# Minibinder variants against a short-chain dehydrogenase

The target is a short-chain dehydrogenase from Candidatus Pacearchaeota.

Target sequence, possibly a single domain: MGSRKLVFITGASRGIGKALAQRFLKEDYEVIGTSTGKESFKHPNLAFLKLDLSSPKSIDKCISHFLRLDKKIDILINNAGIWSGNDGDATMYLNSLRKVLEVNLFGTIN

Starting binder sequence: MLEISIKKRVDGDVVLIEIRVRTPEGDYVIKARVDAPNSARRVLEIAFRVLEALSNDRAIIDILRQLLEELEKRLEAEEVVFEFSLEEED

Here is the predicted structure of the unmutated complex.
């Protein structure tokens, strides 16, 4: 199967995350990125998932959407600041998202 | 301030690489599971080219290019651990 390698990027709509997304797309990778709701650019191999870090409901929807895509991640790019907000209600959901992504990348839990 | 940390190791048939980049703009971690050493090199090159493109300082760009060349020499080893820090006064 000559499929493209897949990159998952949290916070892909601005800053370093956007620059990484754009460069991986230029290098013929498929990219799934997250944003709070504003897609900053378009590309045939780019998909955005909405992710509001303060909303457990948004995080749960993001997990469900990712799982429905049924795709294998080859590269995971996390904005480390994504986990620094201690919103209480969202923390458990953010840990679940991280675990889902890392299990997909590495194939094991822990 | 610019901090770069790289860990790379061979795990059976795959190469595991982790690149952490810490800048005033943000702190990002790239984790990759790749099936060839050339794919690890490609991930490093992409990360460094993005950092170069975001910098307007030629001294920093030159430093980044030298670091990439040194890291590429080390990619043949079964394990690489590398850390670099540069303070900016701007």
């Amino acid at each position: 199967m000559g499929s493209r390698k897949l990159v998952f990027i949290t916070g892909a709509s601005r800053g370093i995350g956007k620059a990484l997304a754009q460069r991986f797309l230029k290098e013929d990778y498929e990219v799934i990125g997250t944003s709070t709701g504003k897609e900053s650019f378009k590309h045939p191999n780019l998909a955005f998932l909405k992710l509001d870090l303060s909303s457990p409901k948004s995080i749960d929807k993001c997990i469900s959407h990712f799982l429905r895509l049924d795709k294998k991640i080859d590269i995971l790019i996390n904005n480390a600041g994504i986990w620094s907000g201690n919103d209480g209600d969202a923390t458990m959901y953010l840990n679940s998202l991280r675990k889902v992504l890392e299990v997909n990348l590495f194939g094991t839990i822990n | 301030m610019l901090e770069i940390s790289i860990k790379k190791r061979v795990d059976g048939d795959v190469v595991l690489i982790e690149i952490r980049v810490r800048t005033p703009e943000g702190d990002y971690v790239i984790k990759a599971r790749v099936d060839a050493p050339n794919s690890a090199r490609r991930v490093l090159e992409i990360a460094f080219r993005v950092l170069e493109a975001l910098s307007n300082d030629r001294a920093i760009i030159d430093i980044l290019r030298q670091l990439l060349e040194e890291l590429e020499k080390r990619l043949e080893a079964e394990e690489v651990v590398f850390e670099f820090s540069l303070e900016e006064e701007d």

All structures and binding effects here are computed with a model, not measured.

## Binder strands 2 and 3

The first variant is p.Ile30Leu, in binder strand 3, where isoleucine packs against target Leu20 and Ile77. According to the prediction, it binds worse than the starting design, which remains the current lead. Leucine keeps Ile77 but trades Leu20 for target Ile75, which binder Val43 now also touches. Both side chains are hydrophobic and equal in size, so the cost may come from how the shifted branch point fits these particular surroundings.

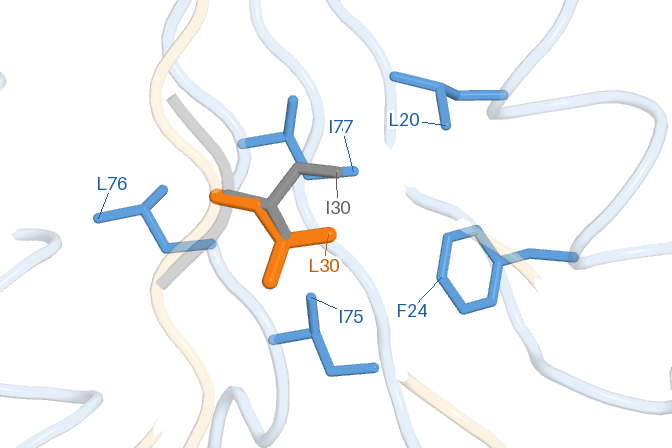
Binder p.Ile30Leu among target Leu20, Phe24, Ile75 and Ile77, with the old side chain gray, the new one orange and target residues blue. Dashes in these pictures mark polar contacts in a single prediction; some don't hold up in repeat predictions, and the text doesn't count them.

In strand 2, p.Thr23Phe replaces a threonine resting on target Ile16. The substitution is likely detrimental to binding, relative to the current lead, and is dropped. Phenylalanine touches the same Ile16 and finds no further partner. The contacts do not explain the loss, though the ring may be too bulky here.

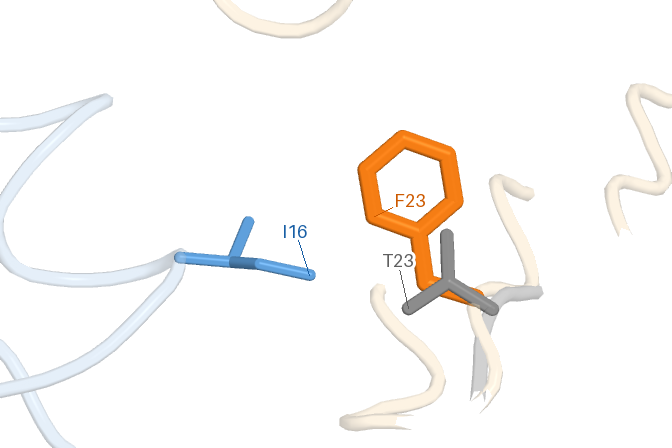
Binder p.Thr23Phe beside target Ile16.

Back in strand 3, p.Lys31Trp replaces a lysine that forms a salt bridge with target Glu102, lies against Phe106 and hydrogen-bonds to Leu76, backbone to backbone. Predicted affinity is flagged as sharply down. Tryptophan keeps the backbone bond and spreads over target Leu76, Asn78, Leu105 and Phe106, but the salt bridge is gone, and binder Asp27 no longer packs on target Ala80. Broader packing apparently cannot replace a positive charge beside Glu102.

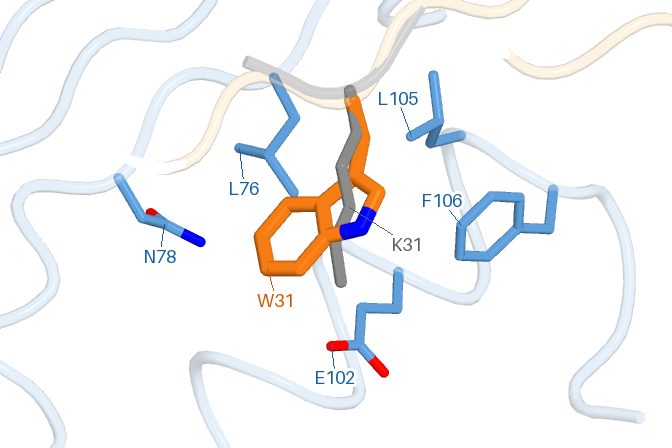
Binder p.Lys31Trp with target Leu76, Asn78, Glu102, Leu105 and Phe106.

## The binder helix and strand 3

The substitution p.Ser39Glu falls in the binder helix, at a serine with no lasting hold on the target. The model predicts better binding than for the current lead, and this variant takes its place. Glutamate only grazes target Lys5, but opposite charges attract without close packing, and the longer, acidic side chain plausibly benefits from being near that lysine.

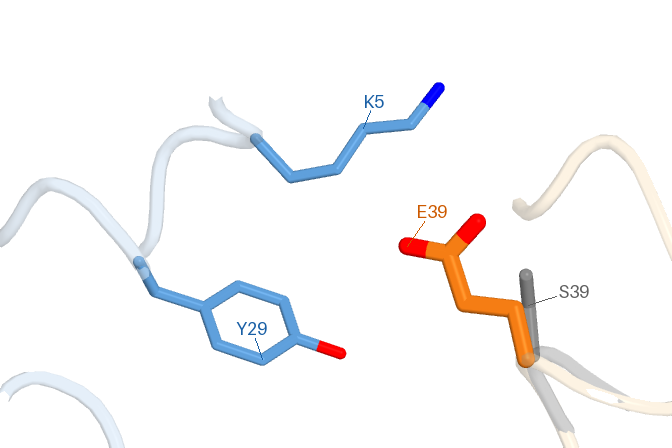
Binder p.Ser39Glu near target Lys5 and Tyr29.

Next, p.Lys31Asp reverses the charge of the binder lysine that pairs with target Glu102 and contacts Leu76 and Phe106. It is expected to harm binding and is not kept. The binder shifts on the target: Asp31 now packs on target Asn78 and bonds to its backbone, while binder Asp27 loses its backbone bond to target Ala80. Replacing attraction to Glu102 with repulsion may be what disfavors the original strand alignment.

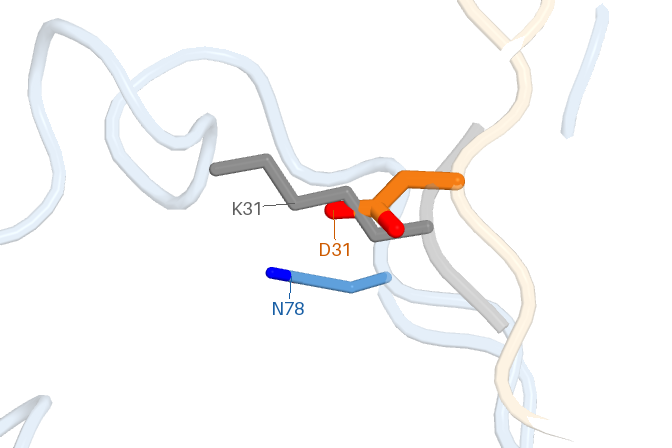
Binder p.Lys31Asp beside target Asn78, with the old binder superimposed on the new pose.

The strand 3 substitution p.Tyr28Phe removes a hydroxyl. The tyrosine packs against target Ile16, Gly17 and Asn79, and hydrogen-bonds to Asn79 and the Gly17 backbone. The predicted affinity flag is up, so this variant becomes the current lead, carrying Glu39 with it. Phenylalanine gives up both hydrogen bonds and sits against target Ile16, Leu20 and Asn79, while binder Arg33 gains a bond to the backbone of target Ile73. A purely nonpolar ring probably settles better into this hydrophobic patch. Interface hydrogen bonds must repay the cost of displacing water, and these may not have done so.

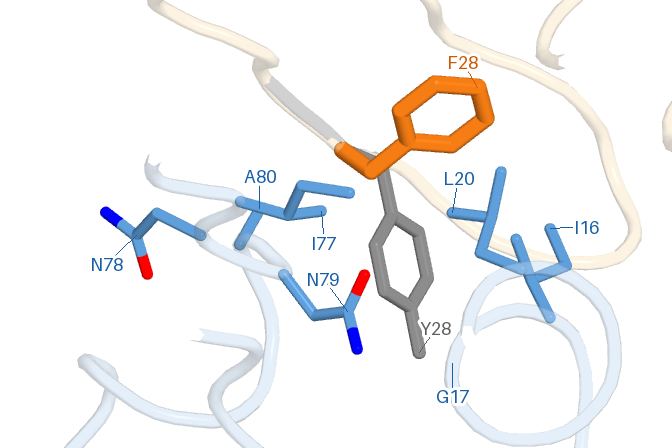
Binder p.Tyr28Phe among target Ile16, Gly17, Leu20, Ile77 and Asn79.

Further along the strand, p.Ala32Ile enlarges a small residue that touches target Ile75. According to the prediction, this variant binds worse than the current lead. The pose moves, and Ile32 lands on target Ile77. Binder Lys31 and Arg33 now make backbone bonds to target Asn78 and Leu76, respectively, so the strand pairing has slipped by two residues. Binder Phe28 also loses target Leu20. The original alignment seems to lack room for isoleucine.

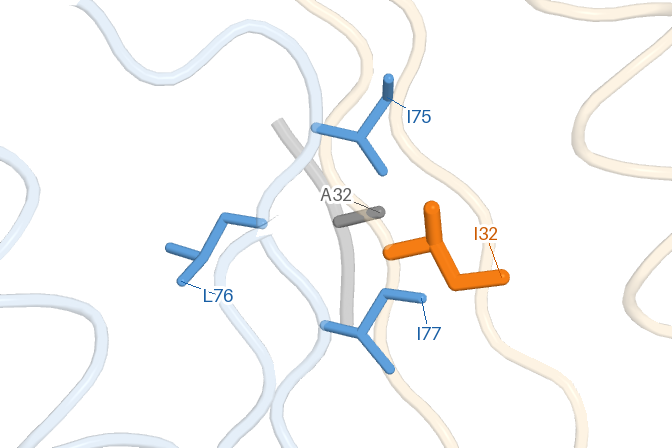
Binder p.Ala32Ile with target Ile75, Leu76 and Ile77, the old binder overlaid on the new pose.

In the helix, p.Ile46Leu alters a residue lying against target Arg23, Phe24 and Glu27. It is likely neutral for binding, and the current lead stands. Leucine keeps those partners and adds target Tyr29. Binder Arg42 gains a salt bridge with target Glu27, while binder Glu39 stops packing on target Lys5. Either aliphatic shape appears to fill this site adequately.

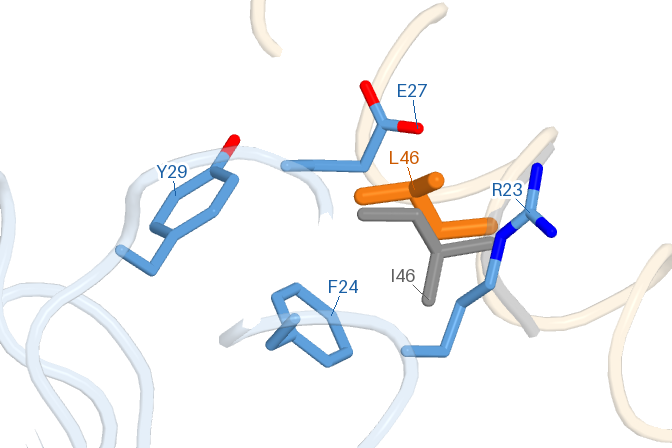
Binder p.Ile46Leu against target Arg23, Phe24, Glu27 and Tyr29.

The substitution p.Ile30Leu returns, now alongside Phe28 and Glu39, in a design where binder Ile30 packs only on target Ile77. Predicted affinity is flagged as essentially flat, and isoleucine stays. Leucine reaches target Phe24, Ile75 and Ile77. Unlike before, it has no contact with target Leu20 to lose, and binder Phe28 already covers that residue. This may explain why the same substitution costs something in one background and little in another.

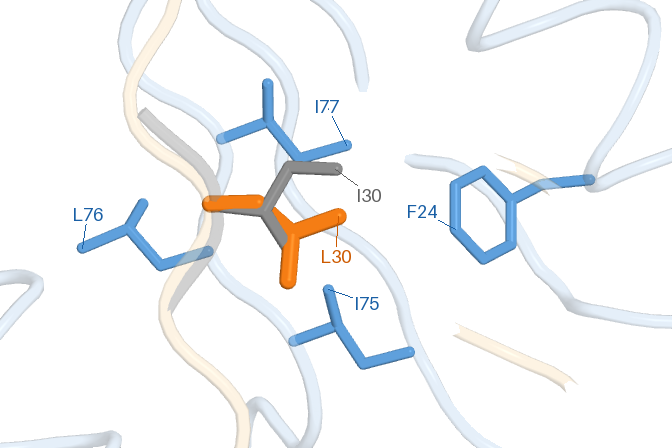
Binder p.Ile30Leu with target Phe24, Ile75, Leu76 and Ile77.

## The binder loop and neighboring strands

In the loop after strand 3, p.Asp35Ser removes an aspartate that forms a salt bridge with target Lys5. The model predicts binding much like that of the current lead, which is retained. Serine merely brushes Lys5. The lost bridge may be dispensable because binder Glu39 offers the same lysine another acidic partner.

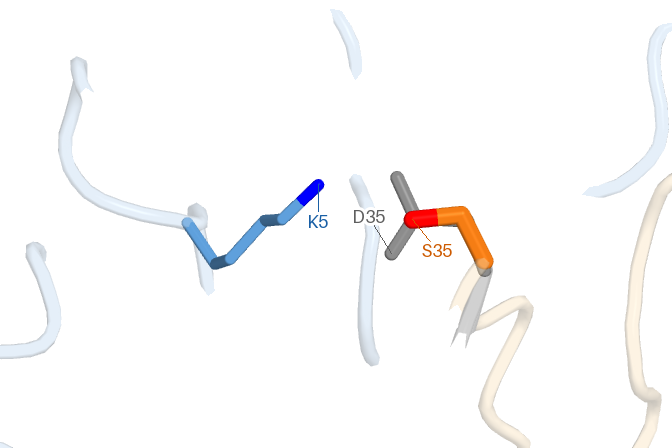
Binder p.Asp35Ser near target Lys5.

Next door, p.Ala36Asp adds a charge at a loop position with no stable target contact. Its expected effect on binding is neutral, and it is not carried forward. Aspartate also stays clear of the target, which probably accounts for the tolerance. Binder Arg33 exchanges its polar links to target Ile73, Asp74 and Leu105 for packing on Leu105 and Phe106, with no evident net effect.

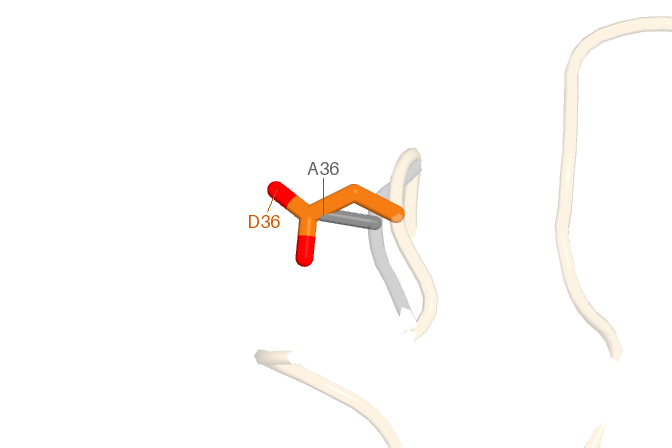
Binder p.Ala36Asp, with no target residue near enough to be drawn.

The charge reversal p.Lys31Asp is now tried with Phe28 present. The binder lysine still bridges to target Glu102, packs on Phe106 and pairs with the Leu76 backbone. The predicted affinity flag drops steeply against the current lead. Here the pose holds, and aspartate keeps the Leu76 and Phe106 contacts, but the salt bridge disappears. Binder Arg33 also loses its bonds to the backbones of target Ile73 and Leu105. Every replacement of Lys31 so far forfeits the Glu102 pairing, making that the likeliest shared cause.

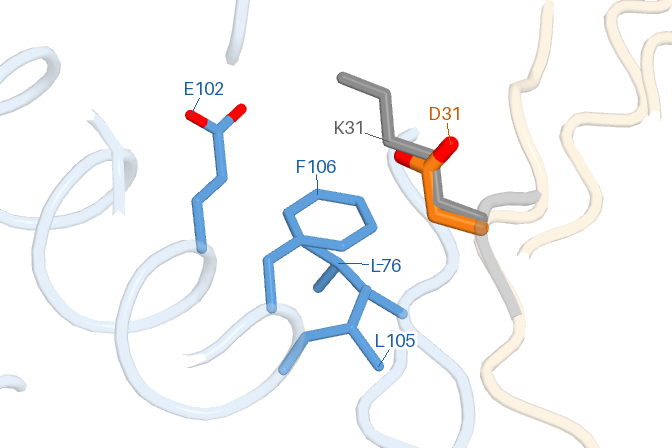
Binder p.Lys31Asp with target Leu76, Glu102, Leu105 and Phe106.

In strand 2, p.Leu16Phe puts a ring in place of a leucine that leans on target Phe106. According to the prediction, the variant binds about as well as the current lead, so leucine stays. Phenylalanine packs on the same Phe106 and nothing more, suggesting that an aromatic pair offers no advantage here.

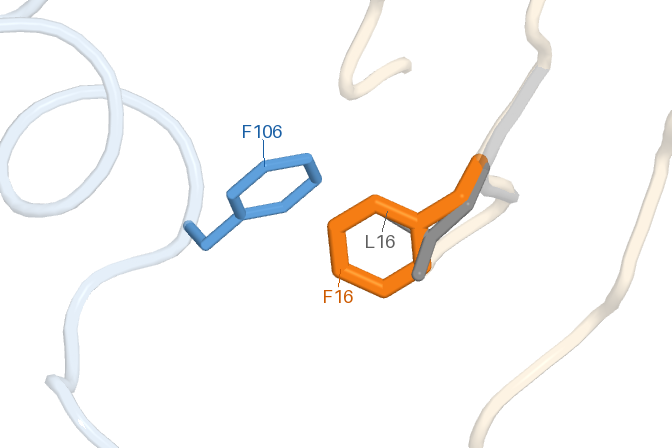
Binder p.Leu16Phe beside target Phe106.

## Along the binder helix

The substitution p.Ala47Ile adds bulk at an alanine that only skims target Leu20. It is likely detrimental to binding and is set aside. Isoleucine gets no firmer hold on Leu20, although binder Arg42 gains a salt bridge with target Glu27. The contacts leave the loss unexplained, but a beta-branched side chain suits a helix less well than alanine and may crowd the binder's own fold.

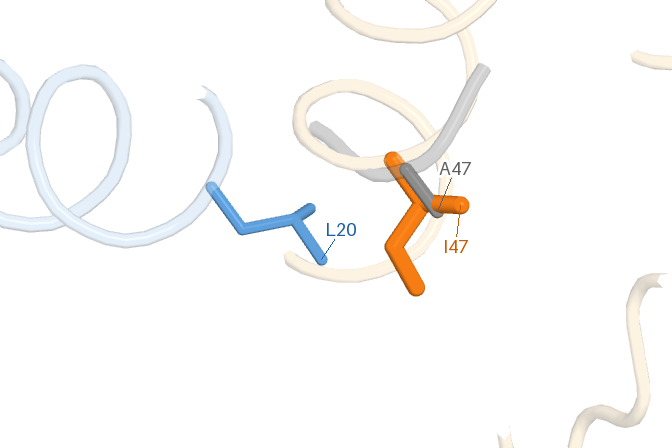
Binder p.Ala47Ile near target Leu20.

With p.Glu39Val, the binder gives up a glutamate that, in the current lead, both packs against target Lys5 and forms a salt bridge with it. Predicted affinity is flagged as down. Valine makes only glancing contact with Lys5. Like the original serine, it is short and uncharged, which supports the idea that this position needs reach and a negative charge.

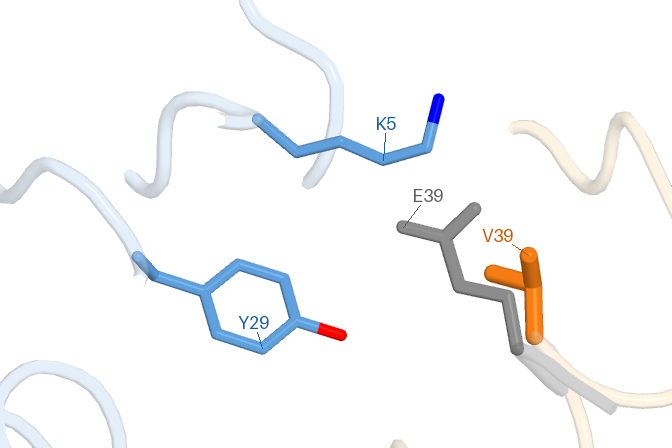
Binder p.Glu39Val near target Lys5 and Tyr29.

The variant p.Glu39Tyr exchanges the same partner of target Lys5 for a large aromatic residue. The model predicts far worse binding than for the current lead, and glutamate stays. Tyrosine packs on target Lys5 and Tyr29 but forms no salt bridge, and binder Lys31 loses its contact with target Phe106. Reach without charge appears insufficient, and the ring's bulk may add to the penalty.

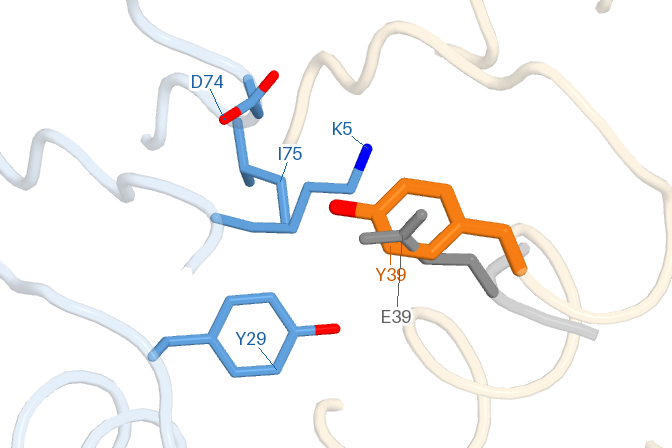
Binder p.Glu39Tyr with target Lys5, Tyr29, Asp74 and Ile75.

Farther down the helix, p.Leu54Glu charges a position that rests on target Ile16 and Ala19. It is expected to be neutral for binding and is not adopted. Glutamate keeps Ala19 and loses Ile16, while binder Arg42 gains a salt bridge and other contacts with target Glu27. The position may be exposed enough to accept a charge, or the gains may offset the loss.

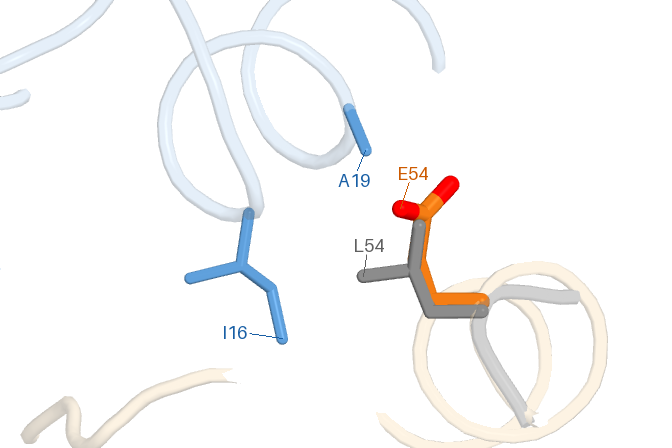
Binder p.Leu54Glu beside target Ile16 and Ala19.

The substitution p.Ile46Phe enlarges the binder residue seated against target Arg23, Phe24 and Glu27. Its predicted affinity flag is down, leaving the current lead in place. The ring adds target Tyr29, as leucine did, but binder Arg42 loses Tyr29 and binder Leu54 loses target Ala19. Since leucine is tolerated, the likely problem is size, with the ring perhaps easing the helix off its other contacts.

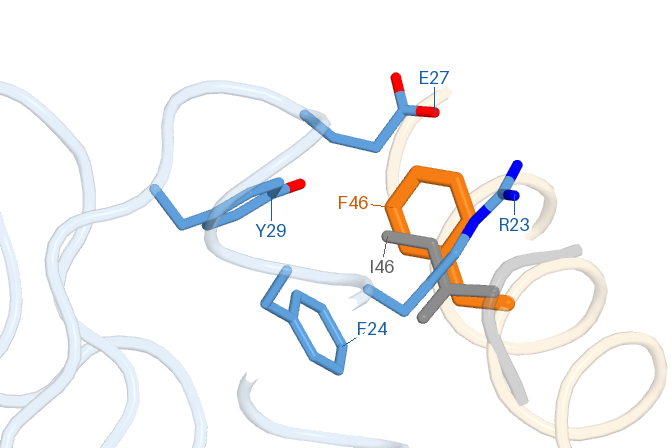
Binder p.Ile46Phe against target Arg23, Phe24, Glu27 and Tyr29.

## Binder strand 2 at target Phe106

The variant p.Leu16Val shortens the binder leucine that packs on target Phe106. According to the prediction, it binds much as the current lead does, and it is not kept. Valine scarcely reaches Phe106, while binder Arg33 trades polar contacts for packing on target Leu105 and Phe106. With both larger and smaller hydrophobic residues tolerated, position 16 seems to contribute little that is specific.

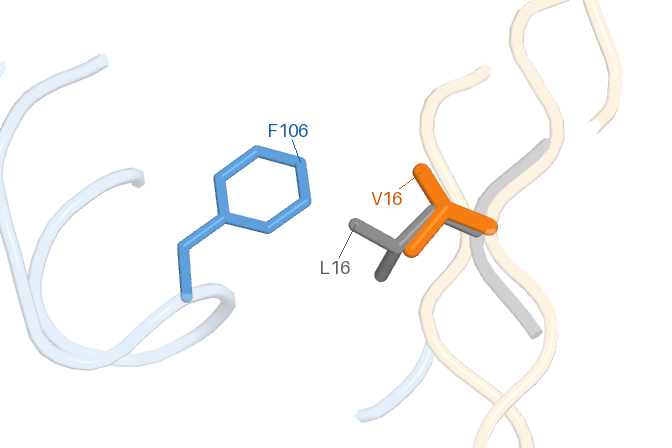
Binder p.Leu16Val near target Phe106.

## The complex and the target's preferences

The best design overall is p.Tyr28Phe + p.Ser39Glu. It is predicted to bind far better than the starting design, and its interface is modelled with confidence.

Its sequence: MLEISIKKRVDGDVVLIEIRVRTPEGDFVIKARVDAPNEARRVLEIAFRVLEALSNDRAIIDILRQLLEELEKRLEAEEVVFEFSLEEED

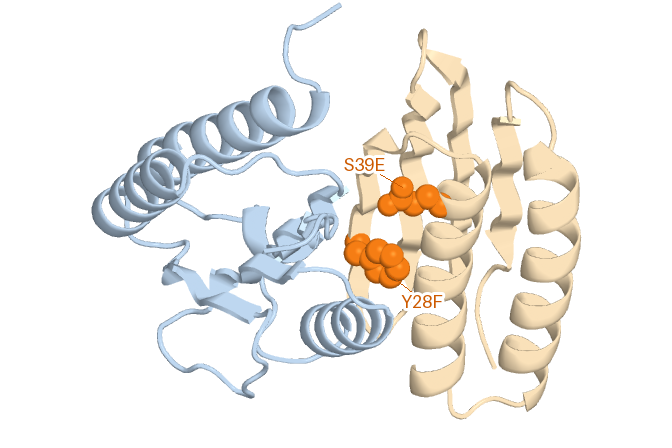
The whole final complex, with the target pale blue, the binder pale orange and the side chains changed from the start as orange spheres.

The predictions favor a binder that pairs a strand with the target's edge and lays a helix alongside. Binder Asp27, Val29, Lys31 and Arg33 make backbone hydrogen bonds with target Ala80, Asn78, Leu76 and Asp74, respectively. On that binder strand, the favored side chains are phenylalanine at 28 against target Ile16 and Leu20, isoleucine at 30 against Ile77, lysine at 31 for Glu102, and a small alanine at 32 against Ile75.

On the binder helix, the predictions favor glutamate at 39 for target Lys5, isoleucine or leucine at 46 against target Arg23 and Phe24, and alanine at 47. Binder Val50 adds packing on target Ala19, Leu20 and Arg23, though it is untested. Binder positions 16, 35, 36 and 54 tolerate the substitutions tried.

The predictions disfavor removing the charge at binder position 31 or 39, and adding bulk at 23, 32, 46 or 47. Extra contacts alone do not improve predicted binding here: this target appears to prefer matched charges and hydrophobic side chains that fit without disturbing the strand pairing.